Client: How does a nanobody grip a helical surface where greasy side chains and exposed backbone lie among charged groups? The target is a STAS domain-containing protein.

Target sequence: MRASLQVSTQVGPGQAVLRLAGDCDEDTEQSLGESLTKVLAQAPPVLEIDLSGLNFGDSSLLHALLRALRAQESRQGRLVLRGPLSSRVRQLFRQSGTMGVFEDCLEEGGNDGSRRSGTTRSAGGSDVGEVAES

Starting nanobody: QVQLQESGGGLVQPGGSLRLSCAASGSISEIYLAGWYRQTPGNQRELVATILSTGKTYYADSLKGRFTISRENAENTVYLQMNSLKPEDTAIYYCKYFVLTPSGKTYEYWGQGTQVTVSS

Here is the predicted structure of the unmutated complex.
């Protein structure tokens, strides 16, 4: 059996992109973790994690994303999560209580470059992001 | 090996207040993200609030700002202040920690729950 998760990386000046396709679960946790470690070692000012090809994720995905977020925050870098999210990944974020955290990073624009529309919003469609009233 | 224990629950009159706390039994690394959830019989656990190690907070849309999550950085302790309590807040309240180790491994821990009962 070949990996149920495909992970690819592109590192360039000012940005790194980590693309995830398929299913992220405990069986893929090590390979995802290794790829993430290598990308983070490059200290990219912007790290994009492309989730648009991801069909499923569990706590392994959450842990990787939280690790990436913490790493970028600790060096004042930026994390971008590229959507659109599958319904299963979106539900994972809601049920785990991480949706608010990740929606701040989420960009729903496609990864096919610019199709034609010039206007790209940086936030997700529905704004149920932070509900911080403290 | 690590267990979270909630405390501060109990019986309270409508309009009253409670402060829940969550503490670990054992040695844990940094708590990067923590949260409070609640559950009534026959229903799934629902998110109440989450807080990052930076102090940034997130609350479920269904709350009216009556609850405040906070954390004590030096003690790795997380709190939920619940004010203006109503009978519908009656539930078992659970804390949950996402812990990141220096080596980059992550762990997810749930507490055992504390009962909050709001009744006249």
């Amino acid at each position: 059996m070949r990996a149920s998760l495909q992970v690819s990386t592109q590192v360039g000046p000012g940005q790194a992109v980590l693309r995830l396709a398929g299913d992220c679960d405990e069986d893929t946790e090590q390979s995802l973790g290794e790829s993430l470690t290598k990308v983070l070692a490059q200290a990219p000012p912007v790290l994009e994690i492309d989730l648009s090809g991801l069909n499923f994720g569990d706590s392994s995905l959450l842990h990787a994303l939280l690790r990436a977020l913490r790493a970028q925050e600790s060096r004042q870098g930026r994390l971008v999560l590229r959507g659109p999210l599958s319904s299963r990944v979106r539900q994972l974020f809601r049920q785990s209580g991480t949706m608010g955290v990740f929606e701040d990073c989420l960009e729903e624009g496609g990864n096919d470059g610019s199709r034609r529309s010039g206007t790209t919003r940086s936030a997700g469609g529905s704004d149920v992001g932070e509900v911080a009233e403290s | 090996q690590v267990q979270l224990q909630e405390s501060g629950g109990g019986l309270v009159q409508p309009g009253g207040s409670l402060r829940l706390s969550c503490a670990a039994s054992g040695s844990i690394s940094e708590i990067y993200l923590a949260g409070w959830y609640r559950q009534t019989p026959g229903n799934q656990r629902e998110l109440v609030a989450t807080i990052l190690s930076t102090g940034k907070t997130y609350y479920a849309d269904s709350l009216k700002g009556r609850f405040t999550i906070s954390r004590e950085n030096a003690e790795n302790t997380v709190y939920l202040q619940m004010n203006s309590l109503k009978p519908e807040d009656t539930a078992i309240y659970y804390c949950k920690y996402f812990v990141l180790t220096p080596s980059g491994k992550t762990y997810e821990y749930w507490g055992q729950g504390t009962q909050v009962t709001v009744s006249s």

Consultant: It has to cover the nonpolar parts without stranding the polar ones. All structures and outcomes here are computed, with no measurement behind them. Numbering runs sequentially along each chain, not by an antibody scheme.

Client: Is tyrosine in place of Thr106, in CDR3, likely to make the binder stickier?

Consultant: No, it is predicted to be less sticky. Threonine rests against the target's His63 and hydrogen-bonds to it, while tyrosine keeps only the packing. The pose shifts and binder Phe98 leaves target Leu66, so the ring may be too bulky.

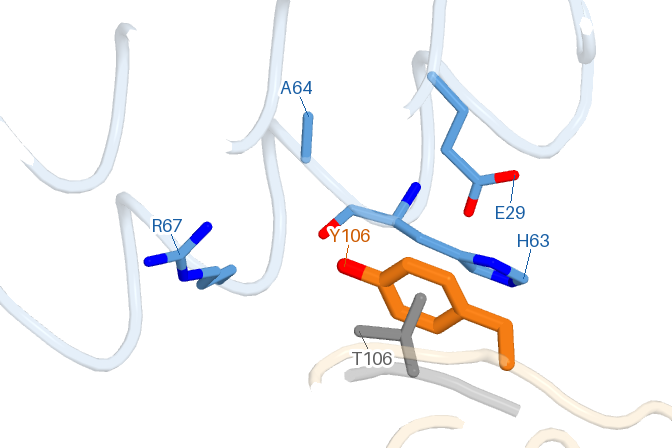
Tyrosine (orange) in place of Thr106 (gray), with target residues including His63 and Arg67 in blue. Dashes in these pictures mark polar contacts in a single prediction; the text goes by what most predictions agree on, which may be fewer bonds.

Client: Would isoleucine in place of Leu100, also in CDR3, be a step backward?

Consultant: No, a predicted step forward, and the change is kept. Leucine has no steady partner, whereas isoleucine meets target Arg70 in a shifted pose. Its earlier branching may suit arginine's hydrocarbon stem, although binder Glu30 and Tyr58 give up some packing.

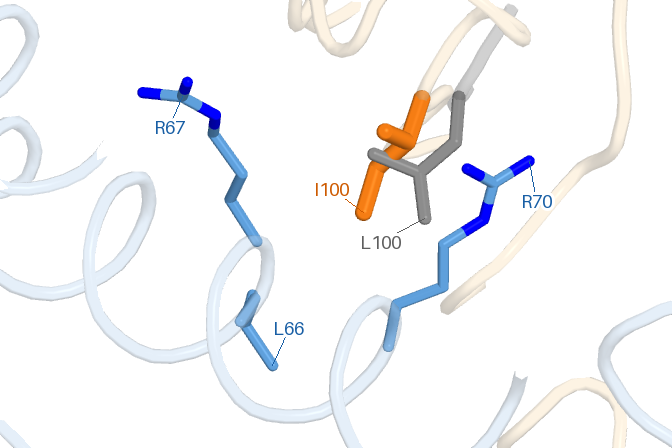
Isoleucine in place of Leu100 near target Leu66, Arg67 and Arg70, with the old binder overlaid on the new pose.

Client: If methionine in place of Tyr32, in CDR1, were the only difference from the best design so far, would binding stay the same?

Consultant: No, it is expected to decrease. Tyrosine lies against target Leu66, Leu69 and Arg70 and hydrogen-bonds to Glu73. Methionine, with the binder repositioned, touches target Leu66 and Arg67. Both ring and hydroxyl are probably missed.

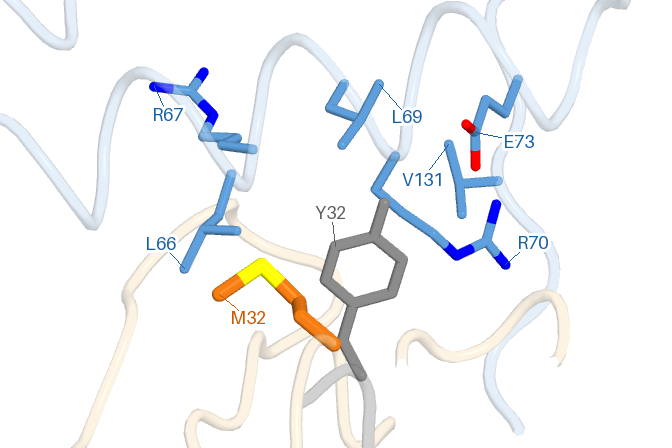
Methionine in place of Tyr32, with target Leu66, Arg67, Leu69, Arg70 and Glu73.

Client: Does phenylalanine in place of Leu52, in CDR2, make the association less stable?

Consultant: No, the modelled association becomes more stable, making this candidate the best design so far. Leucine reaches only target Val101. The larger ring adds target Leu66, plausibly covering more hydrophobic surface.

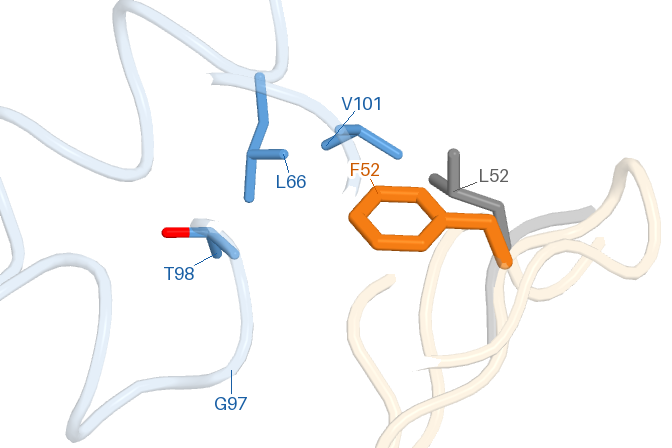
Phenylalanine in place of Leu52, with target Leu66 and Val101.

Client: Is leucine in place of Tyr58, in CDR2, likely to make it stickier?

Consultant: No, the prediction is far less sticky. Tyrosine lies across target Gly97, Met99 and Gly100, but leucine only grazes the glycines, and the pose moves. A flat ring may fit this exposed backbone better than a branched hydrocarbon.

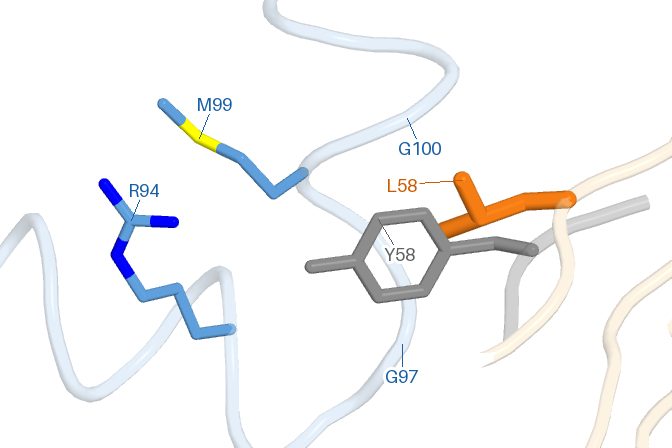
Leucine in place of Tyr58, with target Gly97, Met99 and Gly100.

Client: Would isoleucine in place of Tyr58 set the binder back?

Consultant: Yes, predicted binding worsens greatly. Of tyrosine's target partners, only Gly100 remains. Binder Thr50 also loses its packing and backbone hydrogen bond with target Gly97, and binder Phe52 leaves target Leu66, so the disruption seems to spread.

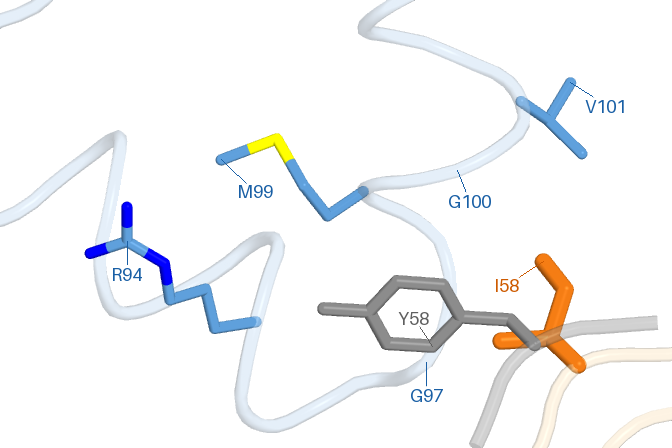
Isoleucine in place of Tyr58, with target Gly97, Met99, Gly100 and Val101.

Client: With arginine in place of Ile100 as the only change, would binding hold steady?

Consultant: No, computed binding decreases. Isoleucine's contact with target Arg70 goes, arginine finds no lasting partner, and the binder adopts a different pose. Repulsion between the positive charges is a possible cause.

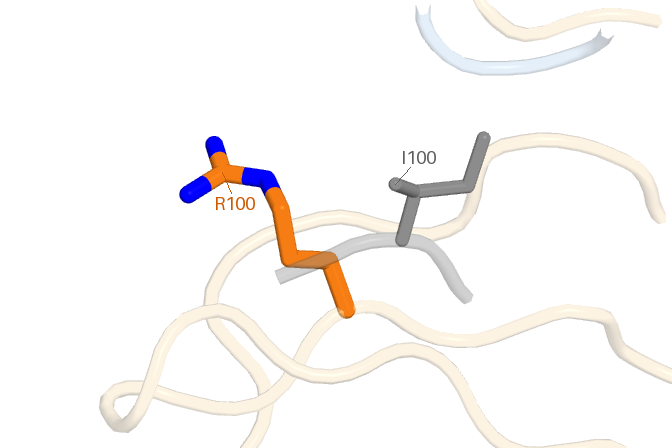
Arginine in place of Ile100, with the old binder overlaid on the new pose and no target residue near enough to draw.

Client: Does isoleucine in place of Phe52 destabilize the association?

Consultant: Yes, it is predicted to be less stable. Like the original leucine, isoleucine touches target Val101 but misses Leu66, suggesting that reach matters. A new salt bridge from binder Lys56 to target Glu103 does not compensate.

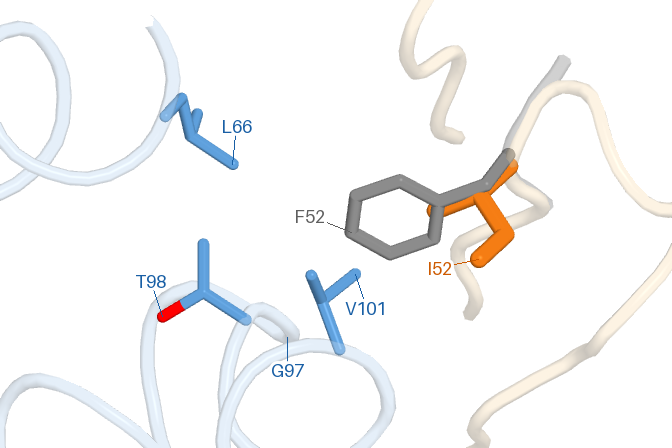
Isoleucine in place of Phe52, with target Leu66 and Val101.

Client: Is histidine in place of Glu108, in CDR3, likely to tighten the grip?

Consultant: No, the grip is expected to loosen. Glutamate hydrogen-bonds to target His63, whereas histidine merely leans on it in a shifted pose. A carboxylate is probably the better partner for that ring's NH.

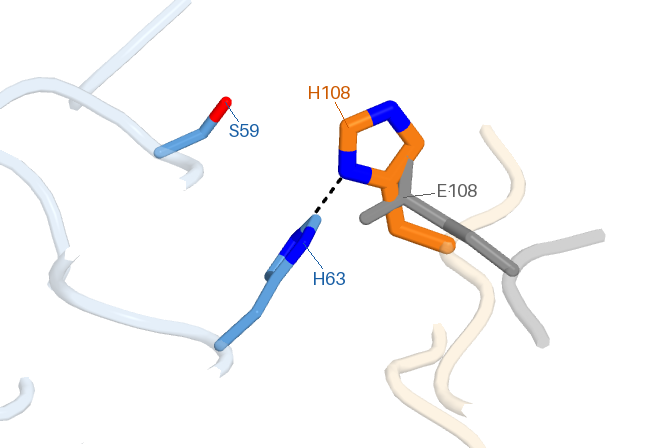
Histidine in place of Glu108, with target Ser59 and His63.

Client: Would glutamine in place of Tyr58 be a step backward?

Consultant: No, the prediction is more like standing still, so tyrosine stays. Glutamine keeps the packing against target Gly97, loses it at Met99 and Gly100, and hydrogen-bonds to the Gly100 backbone. That bond may offset the lost ring.

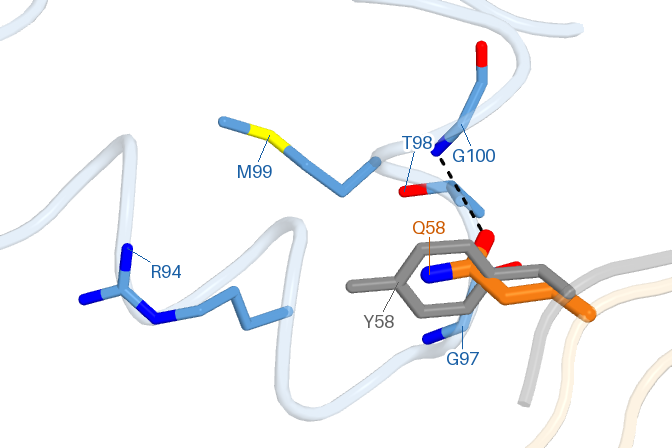
Glutamine in place of Tyr58, with target Gly97, Met99 and Gly100.

Client: If arginine in place of Phe52 were the sole difference, would binding remain the same?

Consultant: No, modelled binding falls. Arginine keeps target Val101 and gains a salt bridge to Glu73, but gives up Leu66. As the pose shifts, binder Thr50 loses its hydrogen bond to target Gly97 and binder Tyr58 loses packing, apparently outweighing the new charge pair.

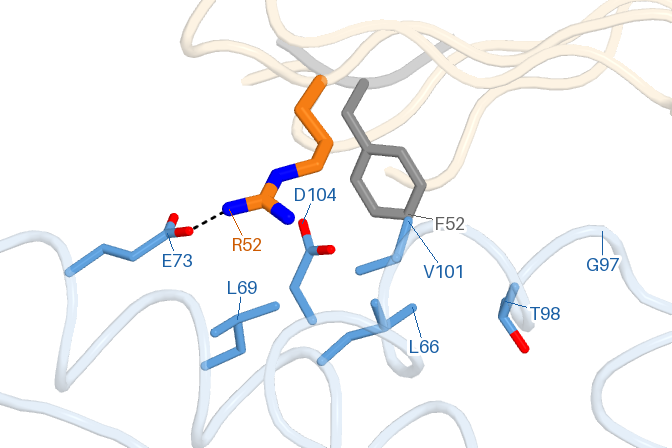
Arginine in place of Phe52, with target Leu66, Glu73 and Val101.

Client: Does asparagine in place of Tyr58 make the complex less stable?

Consultant: No, predicted stability is about the same, and tyrosine is retained. Of the ring's target partners, asparagine keeps just Gly97, while binder Leu33 picks up target Leu66. Polar amides may suit this backbone better than aliphatic groups, though the contacts alone don't explain the tie.

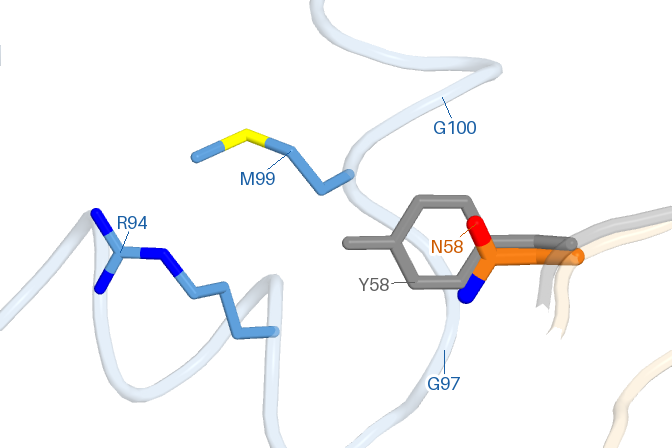
Asparagine in place of Tyr58, with target Gly97, Met99 and Gly100.

Client: Is tryptophan in place of Tyr32 likely to give a stickier candidate?

Consultant: No, it is predicted to be much less sticky. Tryptophan still meets target Leu66 and Arg70 but, like methionine, lacks the hydrogen bond to Glu73. The pose moves, parting binder Ile100 from target Arg70 and breaking binder Glu108's bond to target His63. Extra bulk may compound the lost hydroxyl.

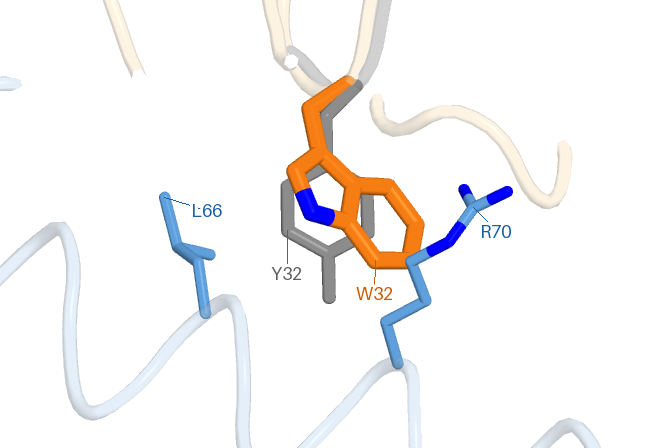
Tryptophan in place of Tyr32 near target Leu66 and Arg70, with the old binder overlaid on the new pose.

Client: Would aspartate in place of Phe98, in CDR3, be a setback?

Consultant: Yes, expected binding worsens sharply. Phenylalanine sits against target His63 and Leu66. With aspartate the binder cannot be placed reliably, so its contacts are unknown, but burying a charge beside leucine is presumably costly.

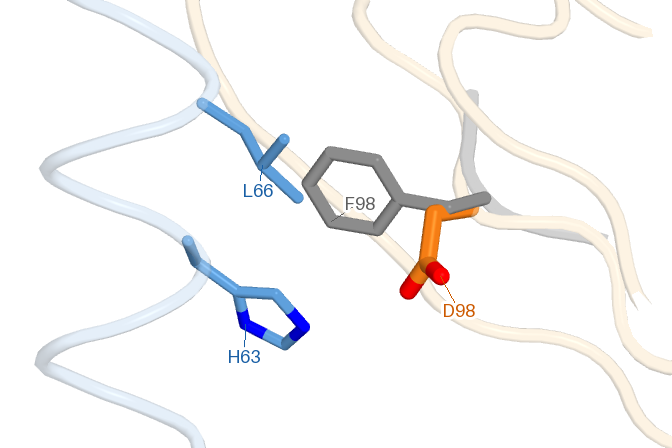
Aspartate in place of Phe98, with target His63 and Leu66.

Client: If isoleucine in place of Thr106 were the only change, would binding be the same?

Consultant: No, it is predicted to increase, and the change is kept. In the best design so far, threonine only brushes target His63 and Arg67. Isoleucine settles against target His63 and Leu66, perhaps fitting where tyrosine was too large. The pose shifts too: binder Tyr32 gains a hydrogen bond to target Arg70's backbone, and binder Phe52 trades target Leu66 for Leu69.

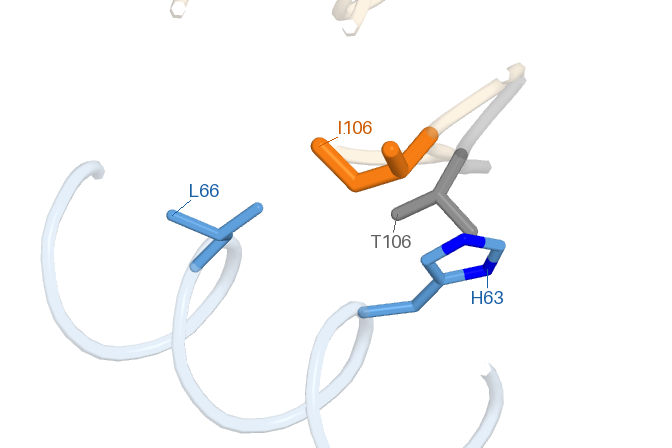
Isoleucine in place of Thr106 near target His63 and Leu66, with the old binder overlaid on the new pose.

Client: Which candidate is best overall?

Consultant: The one combining Phe52, Ile100 and Ile106. It is predicted to bind far better than the start, through a confidently modelled interface.

Its sequence: QVQLQESGGGLVQPGGSLRLSCAASGSISEIYLAGWYRQTPGNQRELVATIFSTGKTYYADSLKGRFTISRENAENTVYLQMNSLKPEDTAIYYCKYFVITPSGKIYEYWGQGTQVTVSS

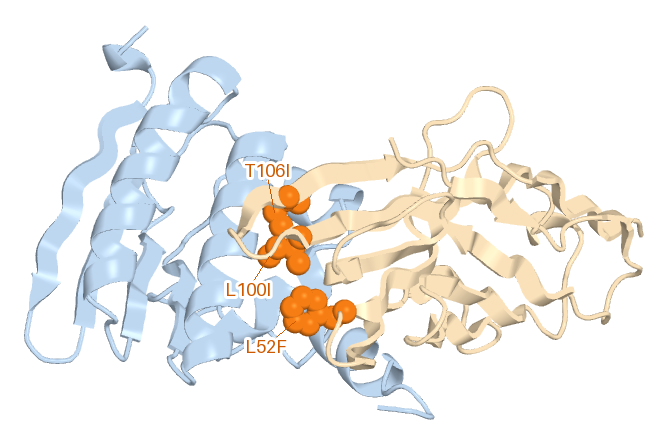
The whole final complex, with the target pale blue, the binder pale orange and the changed side chains as orange spheres.

Client: So what does this target want from a binder?

Consultant: The predictions favor well-fitted hydrophobic cover around target Leu66. Binder Phe98 covers target Leu62 and Leu66, while a ring at binder position 52 spans target Leu69, Glu73 and Val101. Compact, branched isoleucines at binder positions 100 and 106 meet target Arg70 and the His63–Leu66 patch, respectively.

They also favor polar partners around that cover: binder Tyr32 for target Glu73, and binder Glu108 for target Ser59 and His63. Binder position 58 accepts tyrosine or an amide. Binder Tyr37 and Thr50 hydrogen-bond to target backbone, and binder Glu30 and Lys56 pair with target Arg70 and Asp104, though no candidate tests these four.

On the binder, the predictions argue against aspartate at 98, leucine or isoleucine at 58, and tryptophan at 32 above all. They also disfavor methionine at 32, arginine at 52 or 100, shorter aliphatic chains at 52, tyrosine at 106 and histidine at 108. Added bulk or charge seems a poor bargain when it costs the hydrogen bonds already in place.